# Swaps in a minibinder against a Pseudomonadaceae response regulatory domain-containing protein

Target sequence: MSQNNFLSEEELEALREITETPVRRPVILLVDDDEDVLAEMRELIETAEIDCLTASSAAEALRRITRDESSIDLLVTDLNMEGEGSGLDLVRELNLIGTFLPIIVLSGQAATRDVIEAMRLNVLDFMLKPVEPAYFLRVLSRSL

Starting binder: QSDELEEYERRRVYNRMRRLIKKALRRLDRLAGRSEEQKERLLEAMYEEFEARAERRGVSPEEFRELFEEVLRARR

Here is the predicted structure of the unmutated complex.
């Protein structure tokens, strides 16, 4: 129910433009330093009619997100990338700049300290690799 | 079990609302040729619209205010 009684026609149009949620395919940014993992998981994600962008490092991911924040709907990042804590560094930085981008973290090893910190940083979900394809797609769907 | 699923869904709704608010605020800031008074009216209308959407999803007006203020404090 809208309370637009005091807006002009021009202002009503502007309101629609600023509050509009256009229908488009969801976009996931997938981050992993292993090119084979990126290719395999991208292919899986795209079977669900989700557009997948990739980054092979935390620095590349951060640049893509800060350049066009609104074009990415969900971040899926490996925690254990080249350099210790680089996935955690990405999550920390995104928290600091206040993107509110939903984040799913993947890990090949559930190191207790890293899991605790990821949960403290308000990530949406945490998954152990290797991920079962159908389950992974369900997590993505409920997170978008 | 079911409590964990409810907590997950609550976090998801909150994140979705934060993103909607942030996106709308950026769009409002980018509107050309508007006076401060026009932008303030649009901000109020936007707030009321999103508050109503949030309430339909089980987010109270008080919770929505907190989300909105959180987004405002974030400089980006």
């Amino acid at each position: 129910m809208s309370q637009n009684n005091f807006l002009s026609e021009e202002e009503l149009e502007a309101l629609r433009e600023i509050t509009e949620t256009p229908v488009r395919r969801p976009v996931i940014l997938l981050v992993d330093d292993d090119e084979d993992v990126l290719a395999e998981m991208r292919e899986l994600i795209e079977t669900a009619e989700i557009d997948c962008l990739t980054a092979s490092s935390a620095a590349e991911a951060l640049r893509r997100i800060t350049r066009d924040e609104s074009s990415i709907d969900l971040l899926v990042t490996d925690l254990n990338m080249e350099g210790e804590g680089s996935g955690l560094d990405l999550v920390r930085e995104l928290n600091l700049i206040g993107t509110f981008l939903p984040i799913i973290v993947l890990s090949g090893q559930a190191a207790t300290r890293d899991v605790i910190e990821a949960m403290r940083l308000n990530v949406l979900d945490f998954m152990l690799k290797p991920v079962e394809p159908a389950y992974f797609l369900r997590v993505l769907s409920r997170s978008l | 079990q079911s409590d964990e699923l409810e907590e997950y869904e609550r976090r998801r709704v909150y994140n979705r609302m934060r993103r909607l608010i942030k996106k709308a605020l950026r769009r409002l800031d980018r509107l050309a040729g508007r006076s401060e008074e026009q932008k303030e009216r649009l901000l109020e209308a936007m707030y009321e619209e999103f508050e109503a959407r949030a309430e339909r999803r089980g987010v109270s007006p008080e919770e929505f205010r907190e989300l909105f203020e959180e987004v405002l404090r974030a400089r980006r």

All structures and outcomes below were computed by a predictive model, and none was confirmed by experiment.

## Y8L+R26Q

Y8L+R26Q, in the binder's first helix, was predicted to be neutral, and the starting design was retained. Leucine gave up Y8's packing against target L124 and R142 and its hydrogen bond to S143. Glutamine reduced a salt bridge with target E69 to a hydrogen bond. New salt bridges, from binder R12 and R19 to target D125 and E69 respectively, may have compensated.

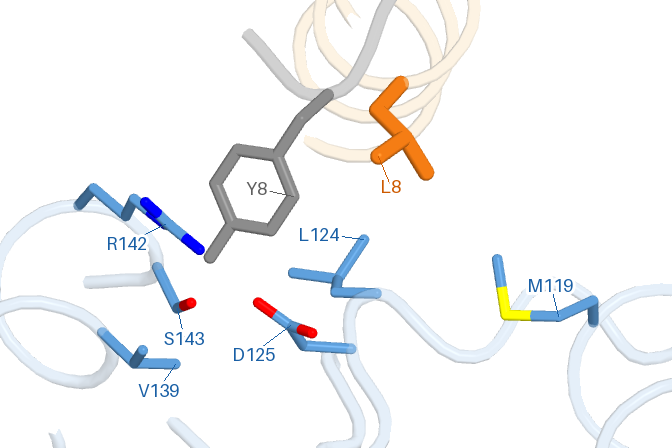
Y8L near target L124, R142 and S143, with the old side chain gray, the new one orange and target residues blue. Each close-up shows one of several predicted models, with close polar atoms joined by dashes; the description keeps to bonds found in a majority of the models.

## R19K

The calculation strongly disfavored R19K. This first-helix arginine had hydrogen-bonded to the backbone of target I72 and lain against F100 and L101, whereas the mutant could not be placed reliably. Positive charge alone was apparently insufficient without arginine's reach and flat, hydrogen-bonding tip.

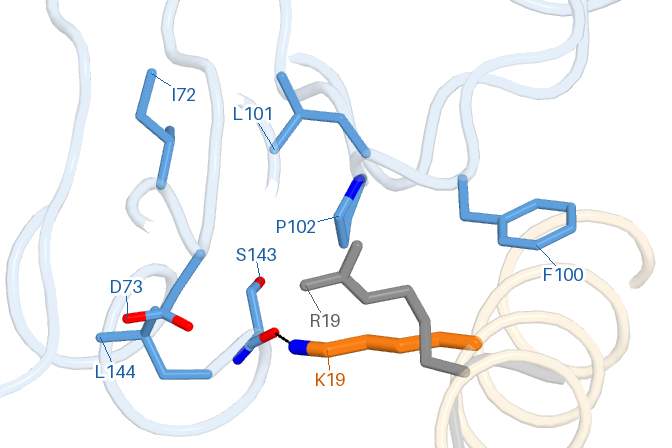
R19K near target I72, F100 and L101.

## R16F+F50Y

R16F+F50Y was a predicted loss. Phenylalanine could not replace R16's hydrogen bond to the backbone of target L144. In the second helix, Y50 still rested on target T19, but binder R53 lost its bond to that residue's backbone. Neither swap could be blamed individually.

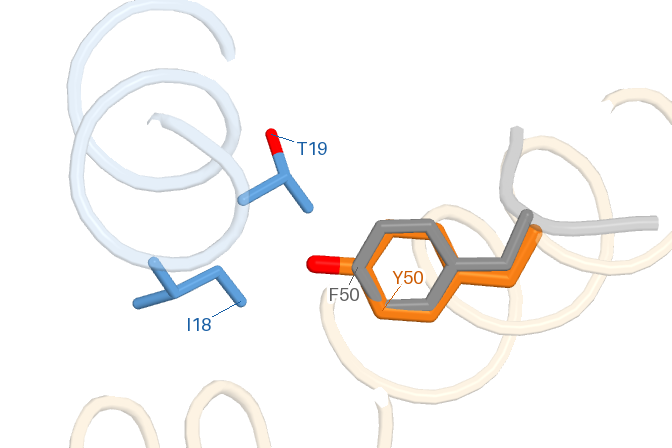
F50Y beside target I18 and T19.

## R11M+R53S

R11M+R53S was much less likely to bind, by the model. Binder R11 had hydrogen-bonded to the target backbone at V123 and L124, and binder R53 at target T19. Methionine, which has no side-chain donor, settled against target N122, while the short serine made no lasting contact. Binder Y8 also lost its hold on target R142 and S143.

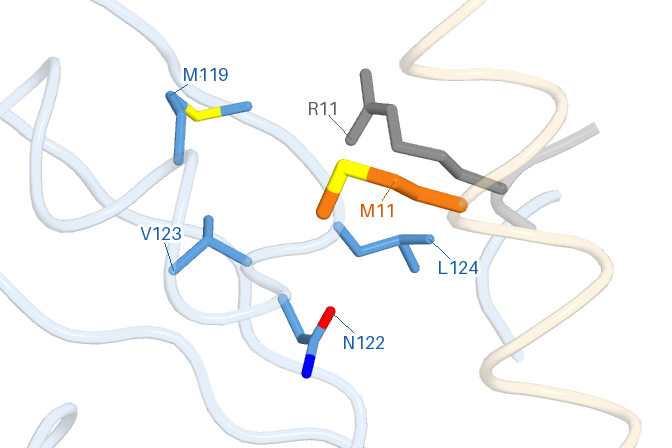
R11M near target N122, V123 and L124.

## R26H+R34A

Predicted binding was essentially unchanged by R26H+R34A, which was not kept. Binder position 26 lost its salt bridge to target E69, and loop position 34 its bridge to target E10. Both seemed dispensable, perhaps because surface charge pairs compete with water.

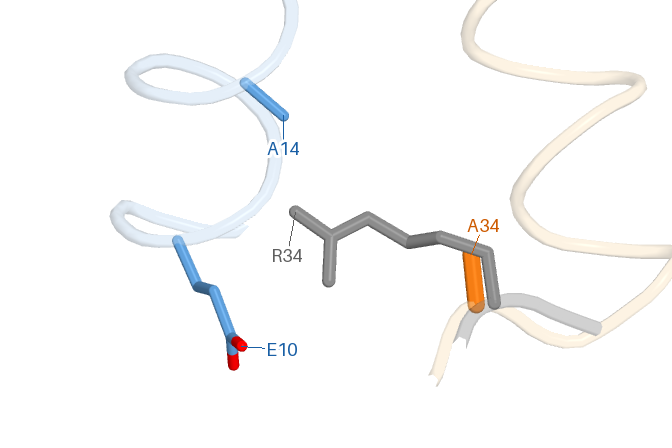
R34A near target E10 and A14.

## E70L

E70L, in the third helix, was predicted to impair binding. Glutamate and leucine both lay against target F100, so the contacts did not explain the loss.

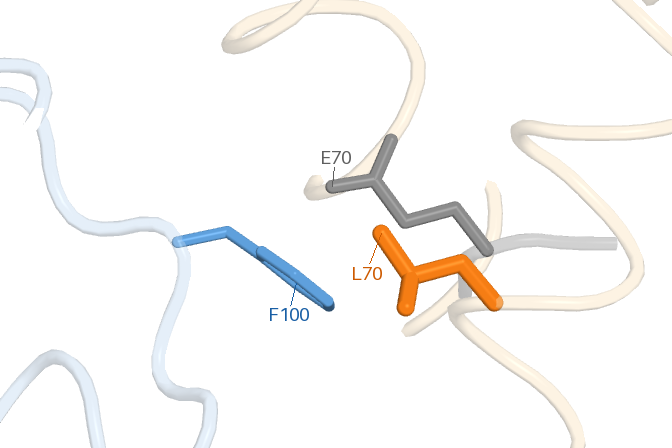
E70L beside target F100.

## R19I+M46F

R19I+M46F gave a large predicted loss, and the model found no dependable arrangement of the complex. Isoleucine lacked the donors with which R19 had reached target I72. Phenylalanine put a rigid ring where the second helix's flexible M46 had fitted against target I18 and T19. Either change could have contributed.

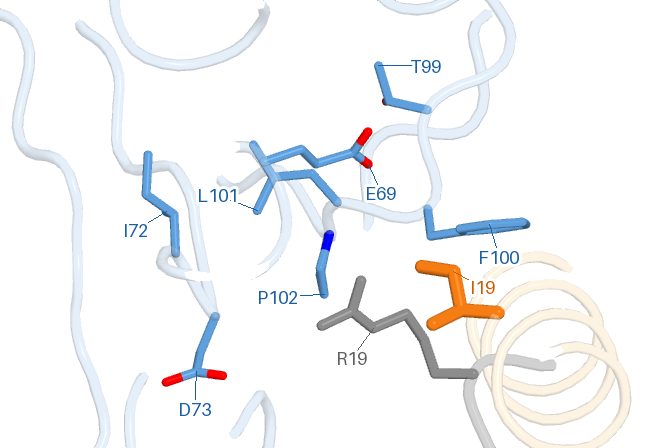
R19I near target I72, F100 and L101.

## R19Y+K22H

R19Y+K22H was disfavored by the calculation. Tyrosine preserved the bond to the target I72 backbone and extended its packing to P102. Histidine kept K22's bond to the target G98 backbone but made only a hydrogen bond to E69, in place of a salt bridge. With most contacts surviving, less positive charge near this acidic residue was one possible cause.

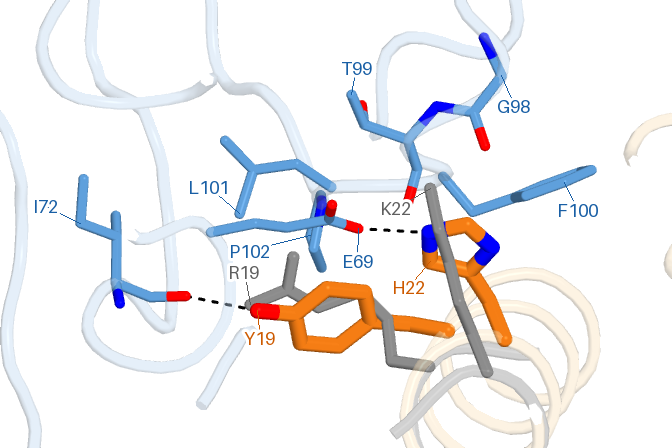
R19Y+K22H near target E69, I72, G98 and F100.

## R12L+K23F

R12L+K23F was a predicted gain and became the best design so far. Leucine traded a hydrogen bond to the target R142 backbone for packing against P102 and L124, nonpolar residues that suit it. Farther along the first helix, phenylalanine covered target E69 as well as S70. Added packing plausibly outweighed the lost hydrogen bonds, though the pair did not reveal each swap's share.

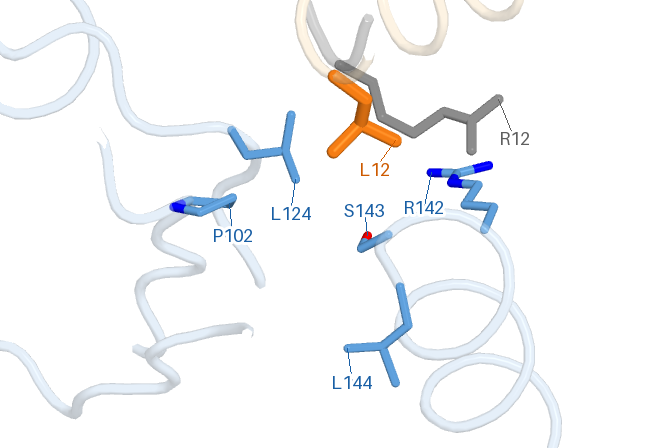
R12L near target P102, L124, R142 and S143.

## F23T

On that new background, F23T was predicted to be neutral and was not adopted. Threonine left target E69 and only grazed S70, while binder R27 regained backbone bonds to target E17 and E20. The ring appeared unnecessary, suggesting that L12 had supplied most of the preceding gain.

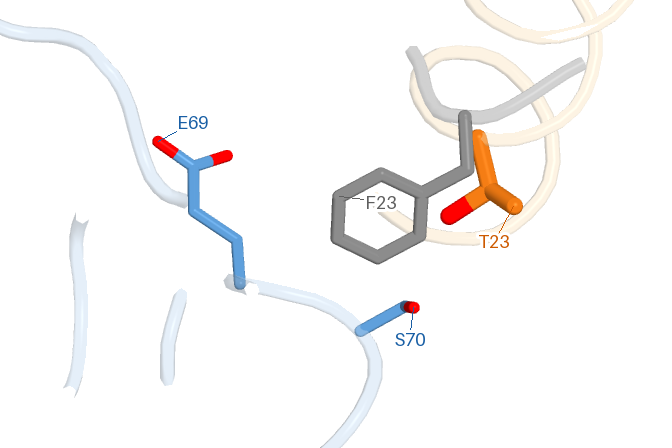
F23T beside target E69 and S70.

## A45L

A45L made little difference to the prediction, so alanine stayed. The larger second-helix side chain reached target L7 in addition to L15, but binder L42 lost contact with target E11. Extra nonpolar contact here brought no evident reward.

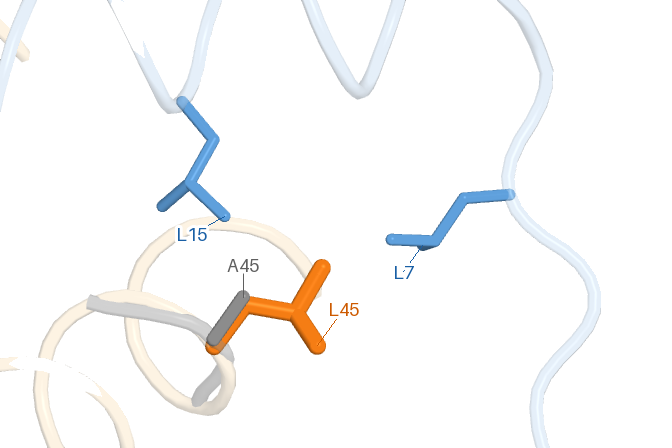
A45L near target L7 and L15.

## E70L with L12 and F23 present

Repeated on the best design so far, E70L was predicted to be strongly deleterious. Glutamate had rested on target F100, and with leucine the binder had no reliable placement. The carboxylate may have helped organize the binder's arginine-rich surface, but the contacts did not establish that.

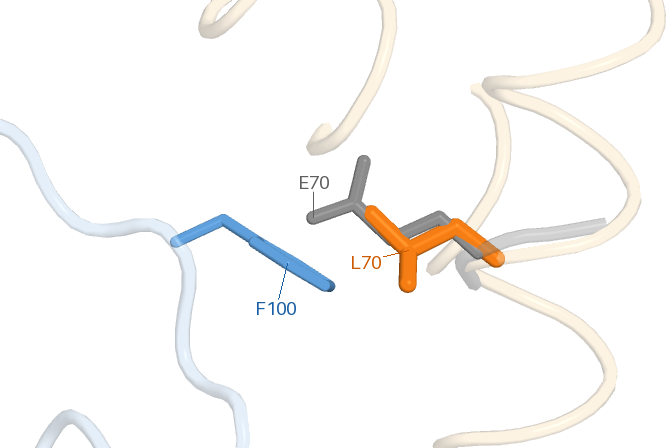
E70L beside target F100, with the mutant laid onto the earlier design's pose.

## E48N

The calculation was indifferent to E48N, and it was dropped. Neither side chain at this second-helix position touched the target consistently.

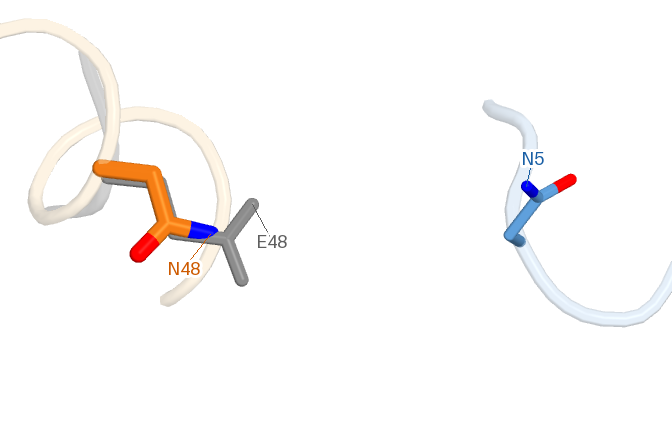
E48N with target N5.

## N15Y

N15Y was predicted to improve binding and joined L12 and F23 in the best design so far. Asparagine had only brushed target F100 and P102. Tyrosine reached from the first helix to lie along target F100, L101 and P102, and hydrogen-bonded to the N122 backbone. A ring with a polar tip probably suited this nonpolar loop bordered by accessible backbone. Binder Y8 also gained a bond to target D125, and binder R19 to the target T99 backbone.

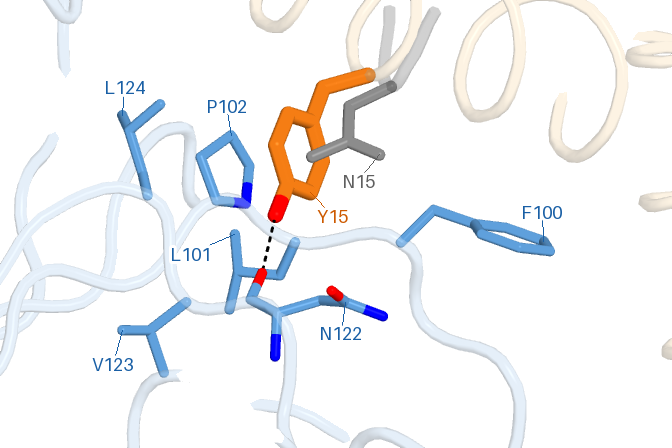
N15Y near target F100, L101, P102 and N122.

## F23W

F23W left the design less likely to bind, by the model. Tryptophan met target E69 and S70 just as phenylalanine had. Its bulk may have been awkward, but the contacts showed no cause.

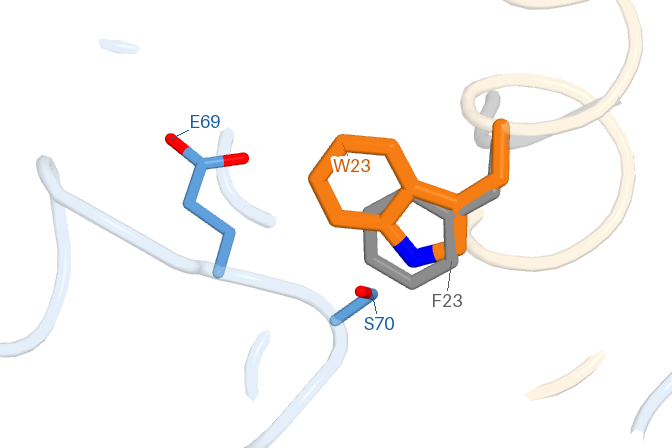
F23W beside target E69 and S70.

## R16Q

R16Q was neither favored nor disfavored by the calculation, and arginine remained. The shorter glutamine lost the hydrogen bond to the target L144 backbone. Losing that bond was therefore unlikely, by itself, to explain the R16F+F50Y result.

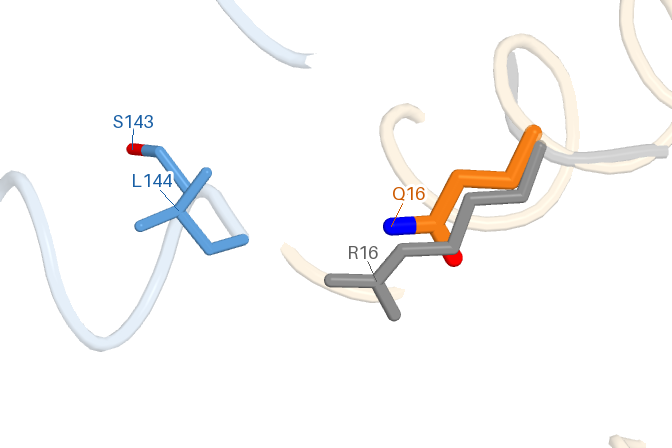
R16Q near target S143 and L144.

## A45G+A74H

A45G+A74H yielded no clear predicted gain or loss and was set aside. Glycine surrendered most of the contact with target L15, while histidine in the third helix touched target G98 as well as F100. The effects may have been small or may have cancelled.

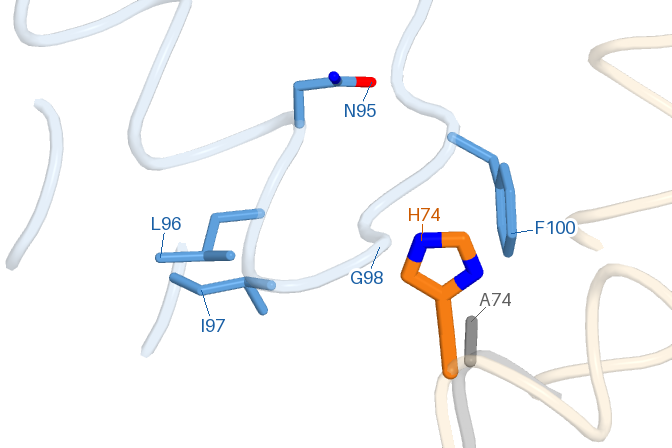
A74H near target G98 and F100.

## L12R+R19Y

L12R+R19Y was predicted to impair binding severely. The restored R12 bonded to the target R142 backbone but abandoned the packing on L124 and S143. Tyrosine merely skimmed target D73, losing R19's backbone bonds to target E69, I72 and T99 and its contact with F100 and L101. Unlike in R19Y+K22H, tyrosine did not take over arginine's site, although the accompanying swap prevented assigning it the whole loss.

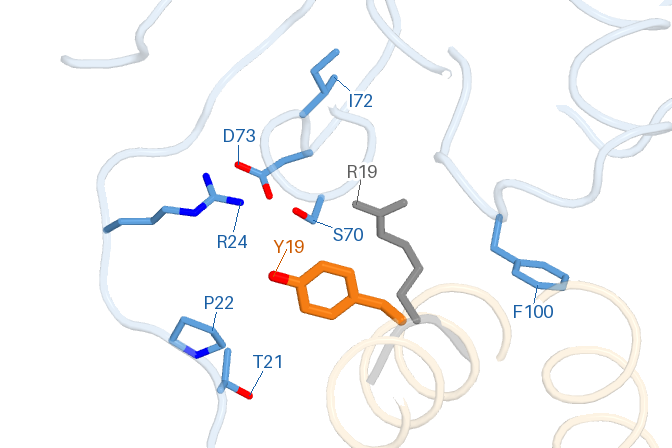
R19Y near target I72, D73 and F100.

## R11Q

R11Q was predicted to be neutral and was not carried forward. Glutamine lost the backbone bonds to target V123 and L124, keeping only a glancing contact with L124. Those bonds seemed expendable here. The R11M+R53S loss might thus have come from methionine or from removing R53, but that mutant also lacked L12 and Y15.

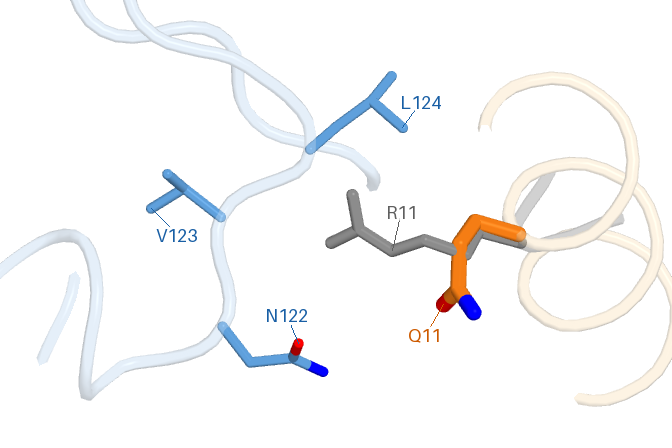
R11Q near target N122, V123 and L124.

## R12L+N15Y+K23F

The best design overall carried R12L+N15Y+K23F. The calculation favored it over the start and modelled its interface with confidence.

Final binder: QSDELEEYERRLVYYRMRRLIKFALRRLDRLAGRSEEQKERLLEAMYEEFEARAERRGVSPEEFRELFEEVLRARR

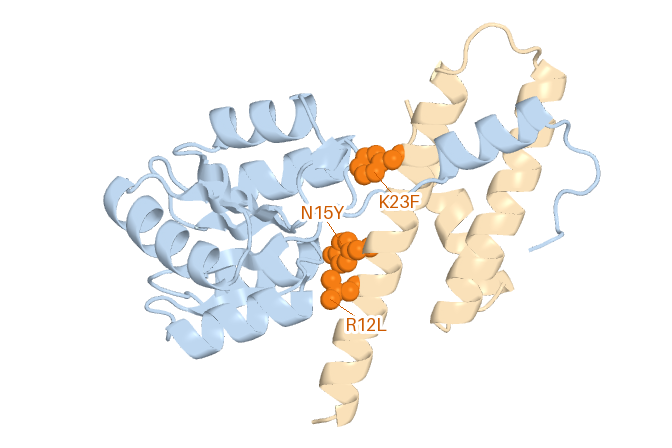
The final complex, with the target pale blue, the binder pale orange and the side chains changed by R12L+N15Y+K23F as orange spheres.

The predictions favored a first helix that combined nonpolar packing around target F100, L101, P102 and L124 with hydrogen bonds to nearby backbone. On the binder, that meant leucine at 12, tyrosine at 15 and arginine at 19, where every mutant carrying a replacement fared worse, even with lysine. Glutamate was preferred to leucine at 70 in both backgrounds. Binder M46, F50 and R53 met target T19 and seemed prudent to keep, although they were changed only in pairs.

The model tolerated glutamine at binder 11 or 16, threonine at 23, and loss of the salt bridges from 26 and 34. It argued against replacing R19, putting leucine at 70 or enlarging 23 to tryptophan, and it gave no reward for added bulk at 45.